The target is a LURP-one-related/scramblase family protein from Streptococcus.

Target sequence: MKFVVNYAGSLVYQAFDVIDEAGKLAYKIRGNTLMFGAKTTIFNADDQELALLKQKISLTHYSYNILRDDQLIANVTKKNLSLKPKFTITGLDWSVEGKFLSREYKLFNNNGEVIAIINRQGLLQEGAYAFELIDQTVDPVTILAVLTAIDAALMQK

Starting minibinder sequence: SAARGYAPYKFRYIFRQIRDAEEEYRARGRRADRRLGRRIRRAYRAARRIQDDFLRRGVSAEESKRRLAPVDAELLRIADRLEAD

Every structure and outcome here is a computed prediction; none is measured in an assay.

Is the Tyr6Leu/Asp72Tyr variant of the starting binder predicted to strengthen or weaken binding to the target?

Prediction: Weaken it. In the parent, Tyr6 on helix 1 rests against target Tyr7, and Asp72 on helix 3 forms a salt bridge with target Arg120. Losing that charge pair may matter, but the variant cannot be placed reliably, so its contacts are unknown.

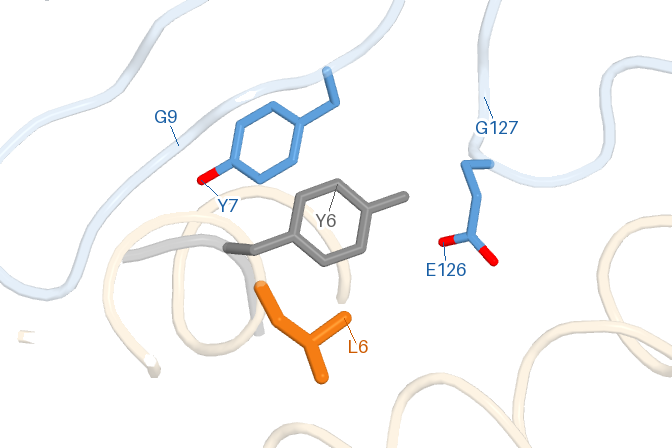
Tyr6Leu near target Tyr7 and Glu126, with the old side chain gray, the new one orange and target residues blue. Here and below, any dashes link polar atoms that lie close in one sampled model; the text counts only contacts that most of the models share.

What verdict would you give Tyr13Phe/Glu24Tyr for binding the target?

Prediction: Unfavourable; modelled binding goes down. On the parent's helix 1, Tyr13 hydrogen-bonds to target Arg120 and lies against it and Met155, while Glu24 grazes target Leu83. The variant's position is uncertain, and neither swap can be singled out.

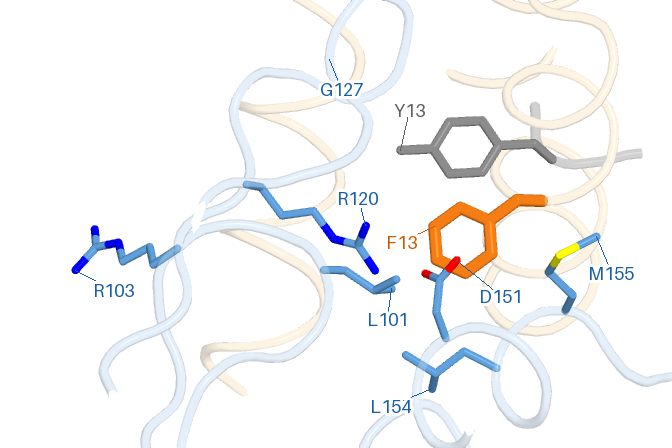
Tyr13Phe with target Arg103, Arg120 and Met155.

After Lys10Glu/Ala84Phe, how well is this binder expected to bind?

Prediction: Probably less well than before. Binder Lys10 on helix 1 sits near the similarly positive target Arg120, and Ala84, in a binder loop, has no stable contact. Reversing the charge might seem helpful, but no dependable pose emerges, and the old contacts do not explain the loss.

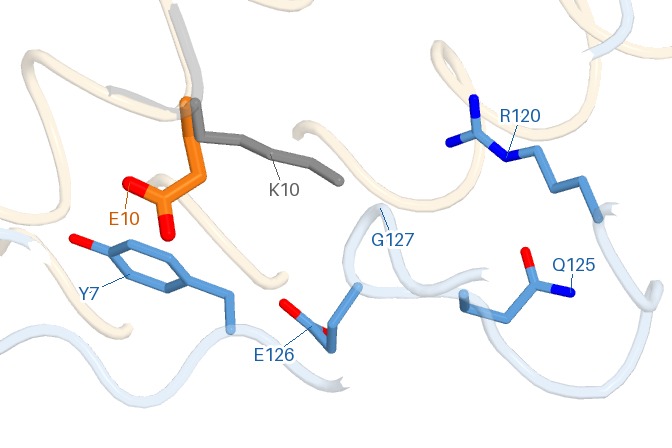
Lys10Glu with target Arg120, Gln125 and Glu126.

Is Tyr6Gln/Ala21Leu predicted to strengthen or weaken binding?

Prediction: Weaken it. On helix 1, a polar amide replaces the ring that meets target Tyr7, and a bulkier side chain replaces the alanine that skims target Leu101. Either could disturb the fit, though the new arrangement is unresolved.

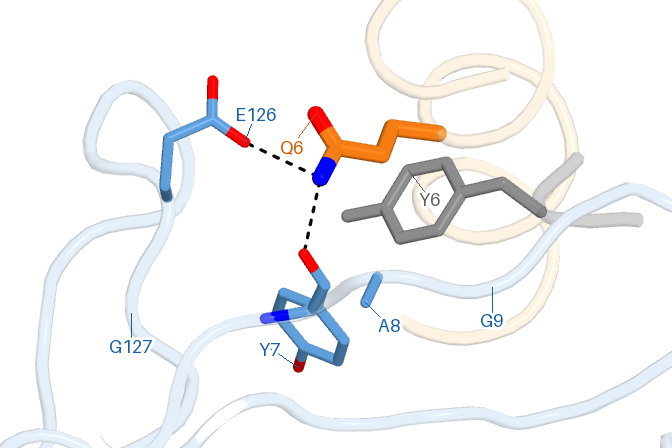
Tyr6Gln with target Tyr7, Ala8 and Glu126.

What verdict would you give Asp20Phe/Lys65Ala?

Prediction: Unfavourable; computed binding drops. In the parent, Asp20 on helix 1 only brushes target Leu101, and Lys65 on helix 3 lies against target Glu126. A large ring may be hard to accommodate at position 20, but without a trustworthy pose this remains a guess.

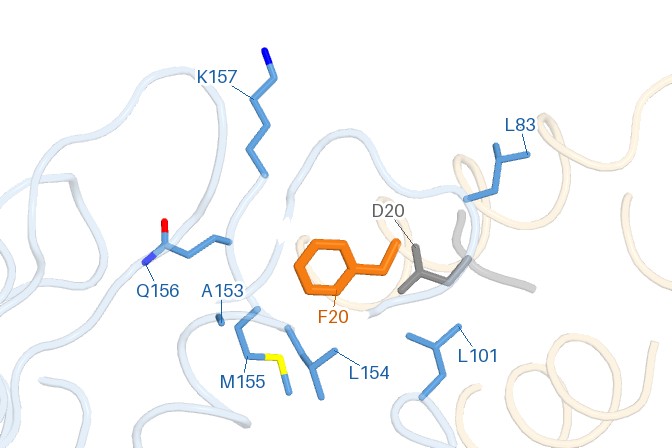
Asp20Phe with target Leu101, Leu154 and Lys157.

After Ala79Lys/Asp80Glu, how well is the binder expected to bind?

Prediction: Probably far less well. On the parent's helix 3, Ala79 nestles against target Leu101 and Ser102, and Asp80 is near the like charge of target Glu104. Lysine may crowd the first site while glutamate preserves the repulsion at the second, although the variant has no clear placement.

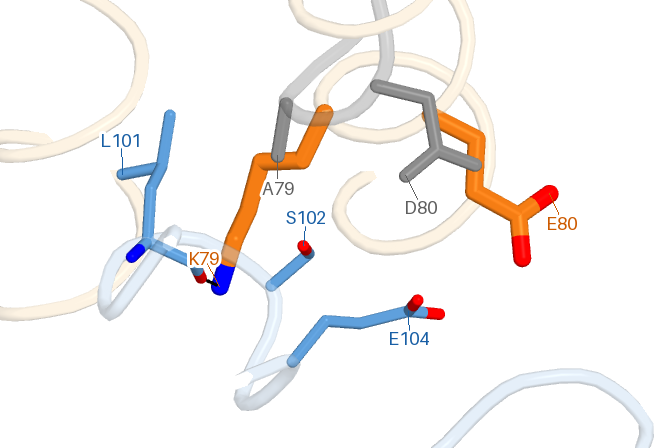
Ala79Lys/Asp80Glu with target Leu101, Ser102 and Glu104.

Is Pro8Ala/Glu24Tyr predicted to strengthen or weaken binding?

Prediction: Strengthen it greatly, so this variant replaces the starting design as the parent. Where Glu24 hardly reaches target Leu83, Tyr24 lies against target loop residues Lys84 and Leu101, whose hydrocarbon portions suit a ring. Pro8 has no lasting contact and Ala8 just grazes target Leu11, but removing proline may steady helix 1.

Elsewhere, binder Ile14 gains contact with target Leu123, and binder Tyr6 and Gln17 gain hydrogen bonds to the target's Gln125 backbone and Arg103, respectively. Binder Lys65 no longer rests on target Glu126. Since Glu24Tyr also appears in the weaker pairing with Tyr13Phe, its ring alone cannot take the credit.

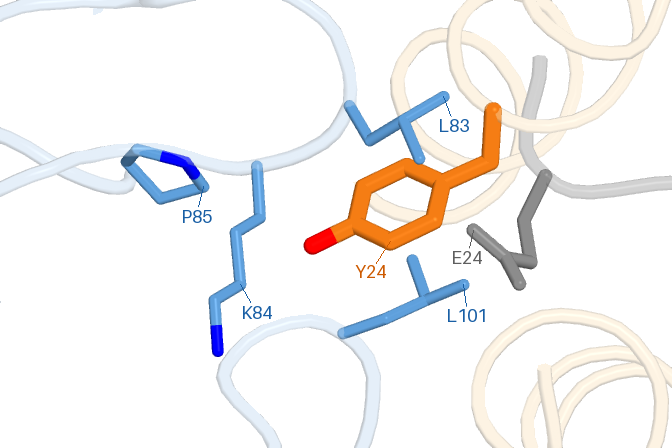
Glu24Tyr with target Leu83, Lys84, Pro85 and Leu101.

What verdict would you give Asp20Gly/Leu68Ile on this parent?

Prediction: Unfavourable; modelled binding falls. Binder Asp20 lightly touches target Leu101, Arg103 and Leu154, and glycine reaches only the first. On helix 3, Ile68 loses leucine's faint contact with target Leu123. Binder Tyr9, Ile14 and Gln17 also lose contacts, perhaps because flexible glycine loosens helix 1.

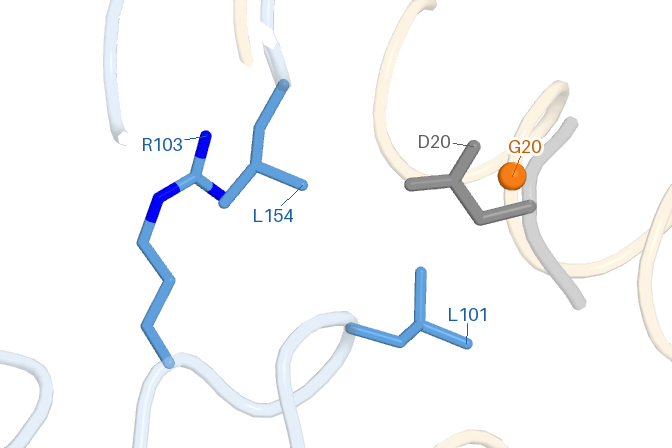
Asp20Gly with target Leu101, Arg103 and Leu154.

After Tyr6Leu/Tyr13Phe, how well is the binder expected to bind?

Prediction: Probably better than before, and both swaps carry forward. Leu6 keeps the packing against target Tyr7 and Glu126 but gives up the hydrogen bond to the Gln125 backbone. Phe13 loses the hydrogen bond to target Arg120, yet its packing spreads from target Met155 to include Arg103, Arg120 and Leu123. Binder Asp72 switches its salt bridge from target Arg120 to Arg103.

Broader nonpolar contact may outweigh the lost bonds. Each swap appears earlier in a weaker variant, so its value seems to depend on the accompanying changes.

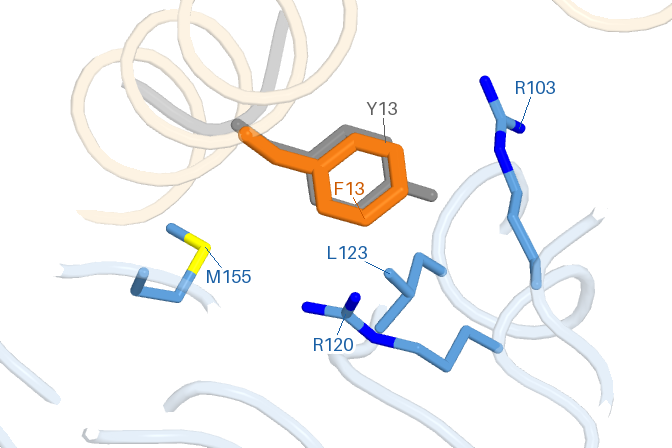
Tyr13Phe with target Arg103, Arg120, Leu123 and Met155.

Is Glu23His/Glu83Trp predicted to strengthen or weaken binding?

Prediction: Neither; predicted binding stays about the same, and the parent is kept. On helix 1, His23 trades a hydrogen bond to target Ser82 and a salt bridge with Lys157 for contact with Leu83. On helix 3, Trp83 still meets target Lys99 and Leu101 and bonds to Ser102, but loses glutamate's hydrogen bonds to the backbone from Phe100 to Ser102. New bonds from binder Arg16 and Arg19 to the target backbone may compensate.

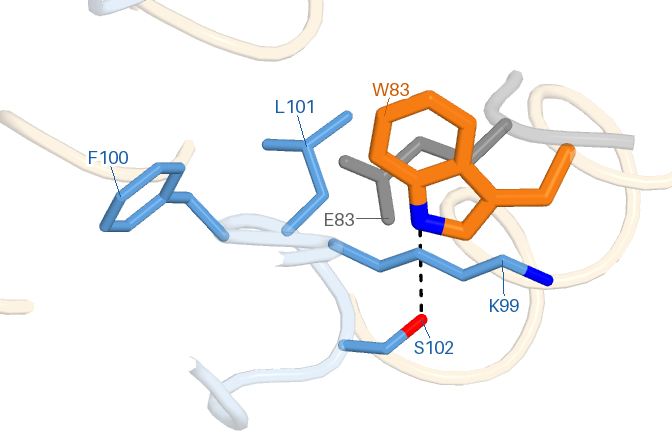
Glu83Trp with target Lys99, Phe100, Leu101 and Ser102.

What verdict would you give Tyr9Asp/Ala27Ile?

Prediction: Strongly unfavourable; computed binding falls sharply. Tyr9 on helix 1 fits against a largely hydrophobic patch of target Tyr7, Phe16, Ala128 and Met155. Asp9 scarcely reaches Tyr7, and the binder shifts position. Binder residue 27 meets target Leu83 as either side chain, so the likelier cause is a short, charged group replacing the ring.

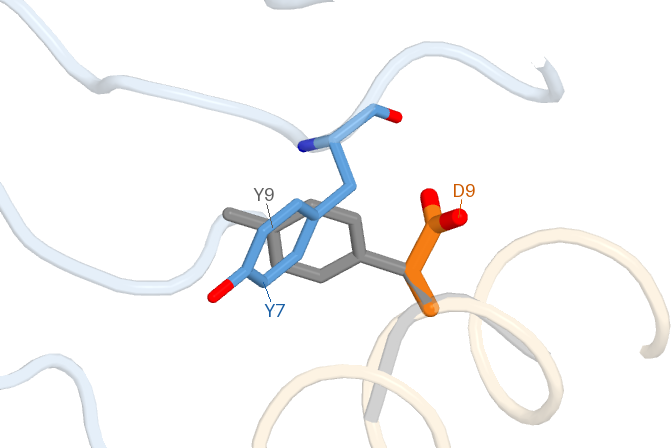
Tyr9Asp with target Tyr7.

After Phe13Trp/Asp72Leu, how well is the binder expected to bind?

Prediction: Probably less well. The larger Trp13 keeps target Arg103, Leu123 and Met155 but exchanges Arg120 for Asp151. Leu72 meets target Leu124 and Gln125 and cannot form aspartate's salt bridge with Arg103. Binder Tyr9 also loses target Ala128. Extra bulk, the missing charge or both may be responsible.

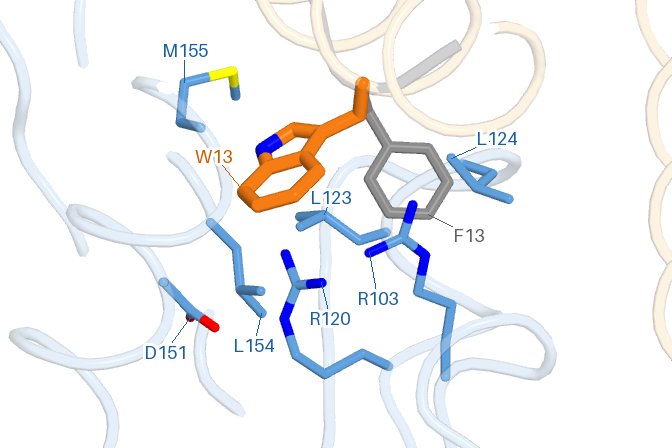
Phe13Trp with target Arg103, Leu123, Asp151 and Met155.

Is Tyr9Asp/Arg16Gln predicted to strengthen or weaken binding?

Prediction: Weaken it greatly, leaving no reliable pose. The variant removes both the Tyr9 ring and the long Arg16 side chain, which extends from helix 1 along target Leu154, Met155 and Lys157. Any relief of repulsion from Lys157 appears insufficient. A second large loss involving Tyr9Asp points to the ring's importance, though neither variant isolates it.

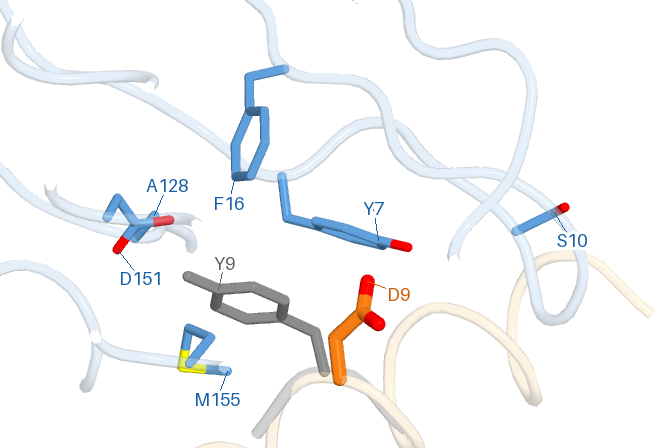
Tyr9Asp with target Tyr7, Phe16, Ala128 and Met155.

What verdict would you give Asp72Pro/Leu76Ala?

Prediction: Unfavourable; modelled binding declines. In the parent, Asp72 pairs with the charge of target Arg103 while Leu76 leans against the same residue. Pro72 makes no stable contact, Ala76 only a faint one, and binder Phe13 loses Arg103 too. The cost plausibly comes from releasing this arginine, and proline may also distort helix 3.

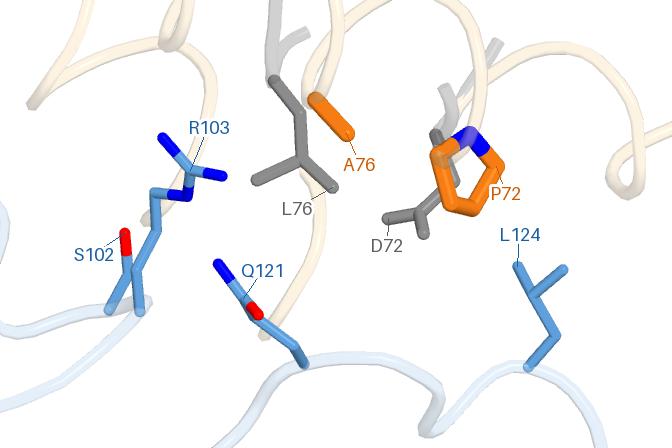
Asp72Pro/Leu76Ala with target Arg103, Gln121 and Leu124.

After Lys10Leu/Ala21Gly, how well is the binder expected to bind?

Prediction: Probably about as well as before, so the parent stays. Binder Lys10 hydrogen-bonds to the backbone of target Leu123, whereas Leu10 lies against Leu123 and Leu124. Gly21 retains only a trace of alanine's contact with target Leu101. The new leucine packing may offset these losses.

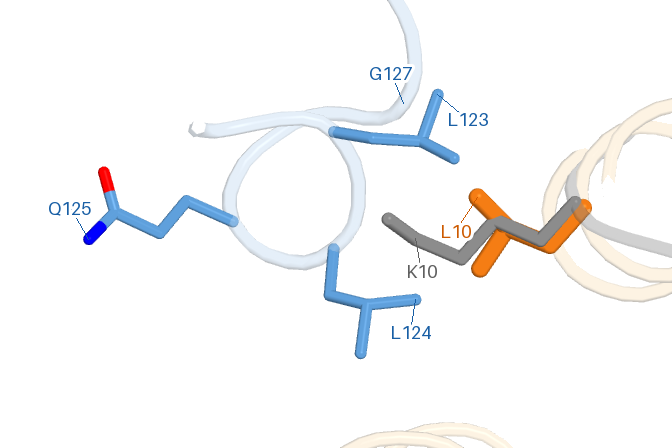
Lys10Leu with target Leu123, Leu124 and Gln125.

Is Asp20Ser/Lys65Leu predicted to strengthen or weaken binding?

Prediction: Strengthen it, and this variant becomes the parent. Asp20 skims target Leu101 and Lys157, and Ser20 only Leu101. Lys65 brushes target Leu124, Gln125 and Glu126, while Leu65 brushes Leu123 and Leu124. Nearby, binder Leu68 now settles against target Leu123. A more hydrophobic helix 3 may suit this loop, but such light contacts explain the gain only partly, and neither swap is tested alone.

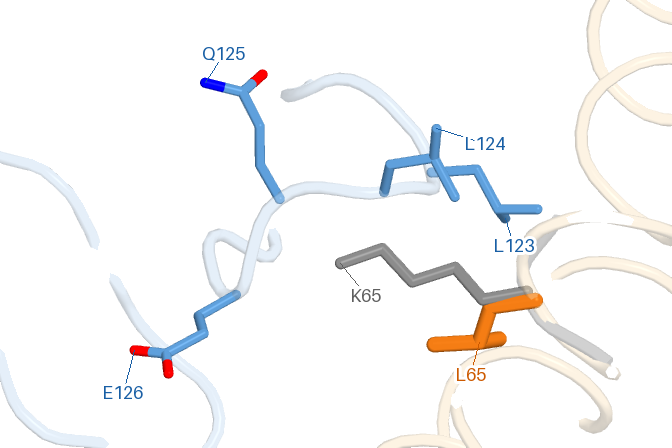
Lys65Leu with target Leu123, Leu124, Gln125 and Glu126.

What verdict would you give Arg12Leu/Phe13Gln?

Prediction: Unfavourable; computed binding goes down. On helix 1, Leu12 exchanges arginine's hydrogen bond to target Gln14 for contact with Met155. Gln13 keeps target Met155 but loses the ring's packing against Arg103 and Arg120. A narrower, polar side chain probably covers this site less well, and the missing bond may add to the cost.

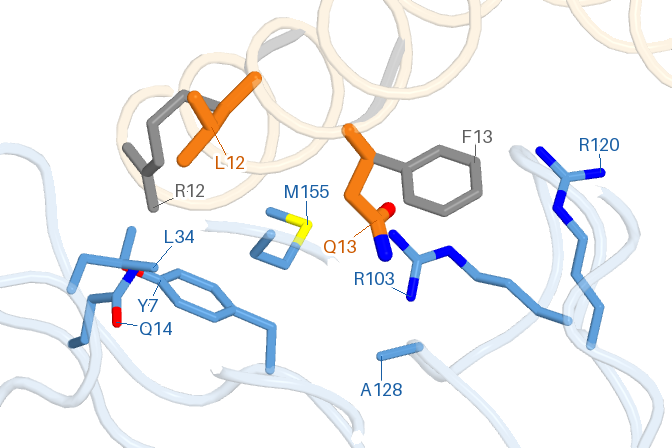
Arg12Leu/Phe13Gln with target Gln14, Arg103, Arg120 and Met155.

After Arg12Thr/Arg16Asp, how well is the binder expected to bind?

Prediction: Probably much less well. Both new side chains rest only on target Met155. Thr12 lacks the hydrogen bond to target Gln14, and Asp16 loses the packing against target Leu154 and Lys157, along with a bond to the Lys157 backbone. An acid might seem suited to that lysine, but arginine's reach and hydrogen bonding appear more valuable.

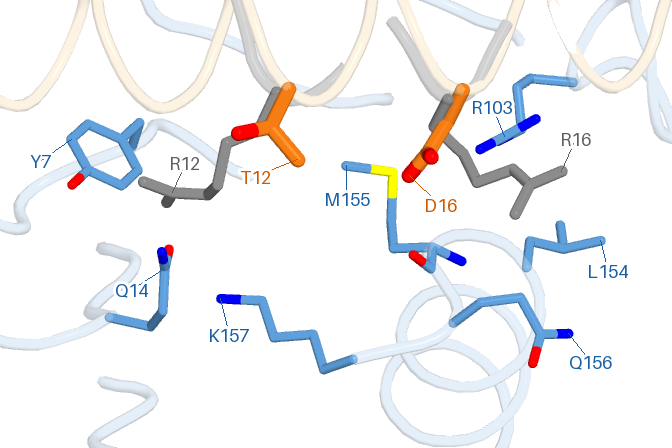
Arg12Thr/Arg16Asp with target Gln14, Leu154, Met155 and Lys157.

The best design overall carries Tyr6Leu/Pro8Ala/Tyr13Phe/Asp20Ser/Glu24Tyr/Lys65Leu. It is predicted to bind far better than the starting design, with a confidently modelled interface.

Final sequence: SAARGLAAYKFRFIFRQIRSAEEYYRARGRRADRRLGRRIRRAYRAARRIQDDFLRRGVSAEESLRRLAPVDAELLRIADRLEAD

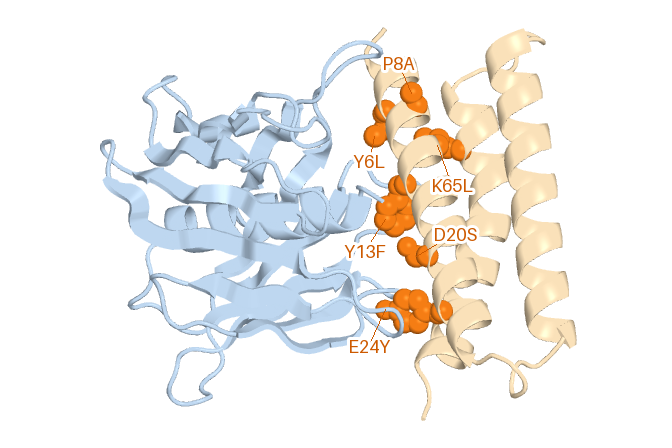
The whole final complex, with the target pale blue, the binder pale orange and side chains that differ from the start as orange spheres.

For this target, the predictions favour an aromatic centre on binder helix 1: Tyr9 against target Tyr7, Phe16, Ala128 and Met155, and Phe13 against target Arg103, Arg120 and Met155. They also favour long hydrogen-bond donors alongside, with binder Arg12 reaching target Gln14 and binder Arg16 reaching target Lys157. Farther along, binder Tyr24 covers target Lys84, Pro85 and Leu101, in a helix that has alanine in place of Pro8. Leucine suffices at position 6, and serine fits at 20.

On helix 3, the favoured design presents leucines at 65 and 68 to the target's Leu123 loop, an acid at 72 and a leucine at 76 to target Arg120 or Arg103, and a small alanine at 79 to target Leu101. Binder Glu83 bonds to the backbone of the Leu101 loop, though it appears replaceable.

The predictions argue most strongly against aspartate at binder position 9, shortening Arg12 and Arg16 together, and Ala79Lys/Asp80Glu. They also disfavour variants with tryptophan or glutamine at 13, glycine or phenylalanine at 20, or no acid at 72. Because all swaps come in pairs, each preference at a single position remains an inference.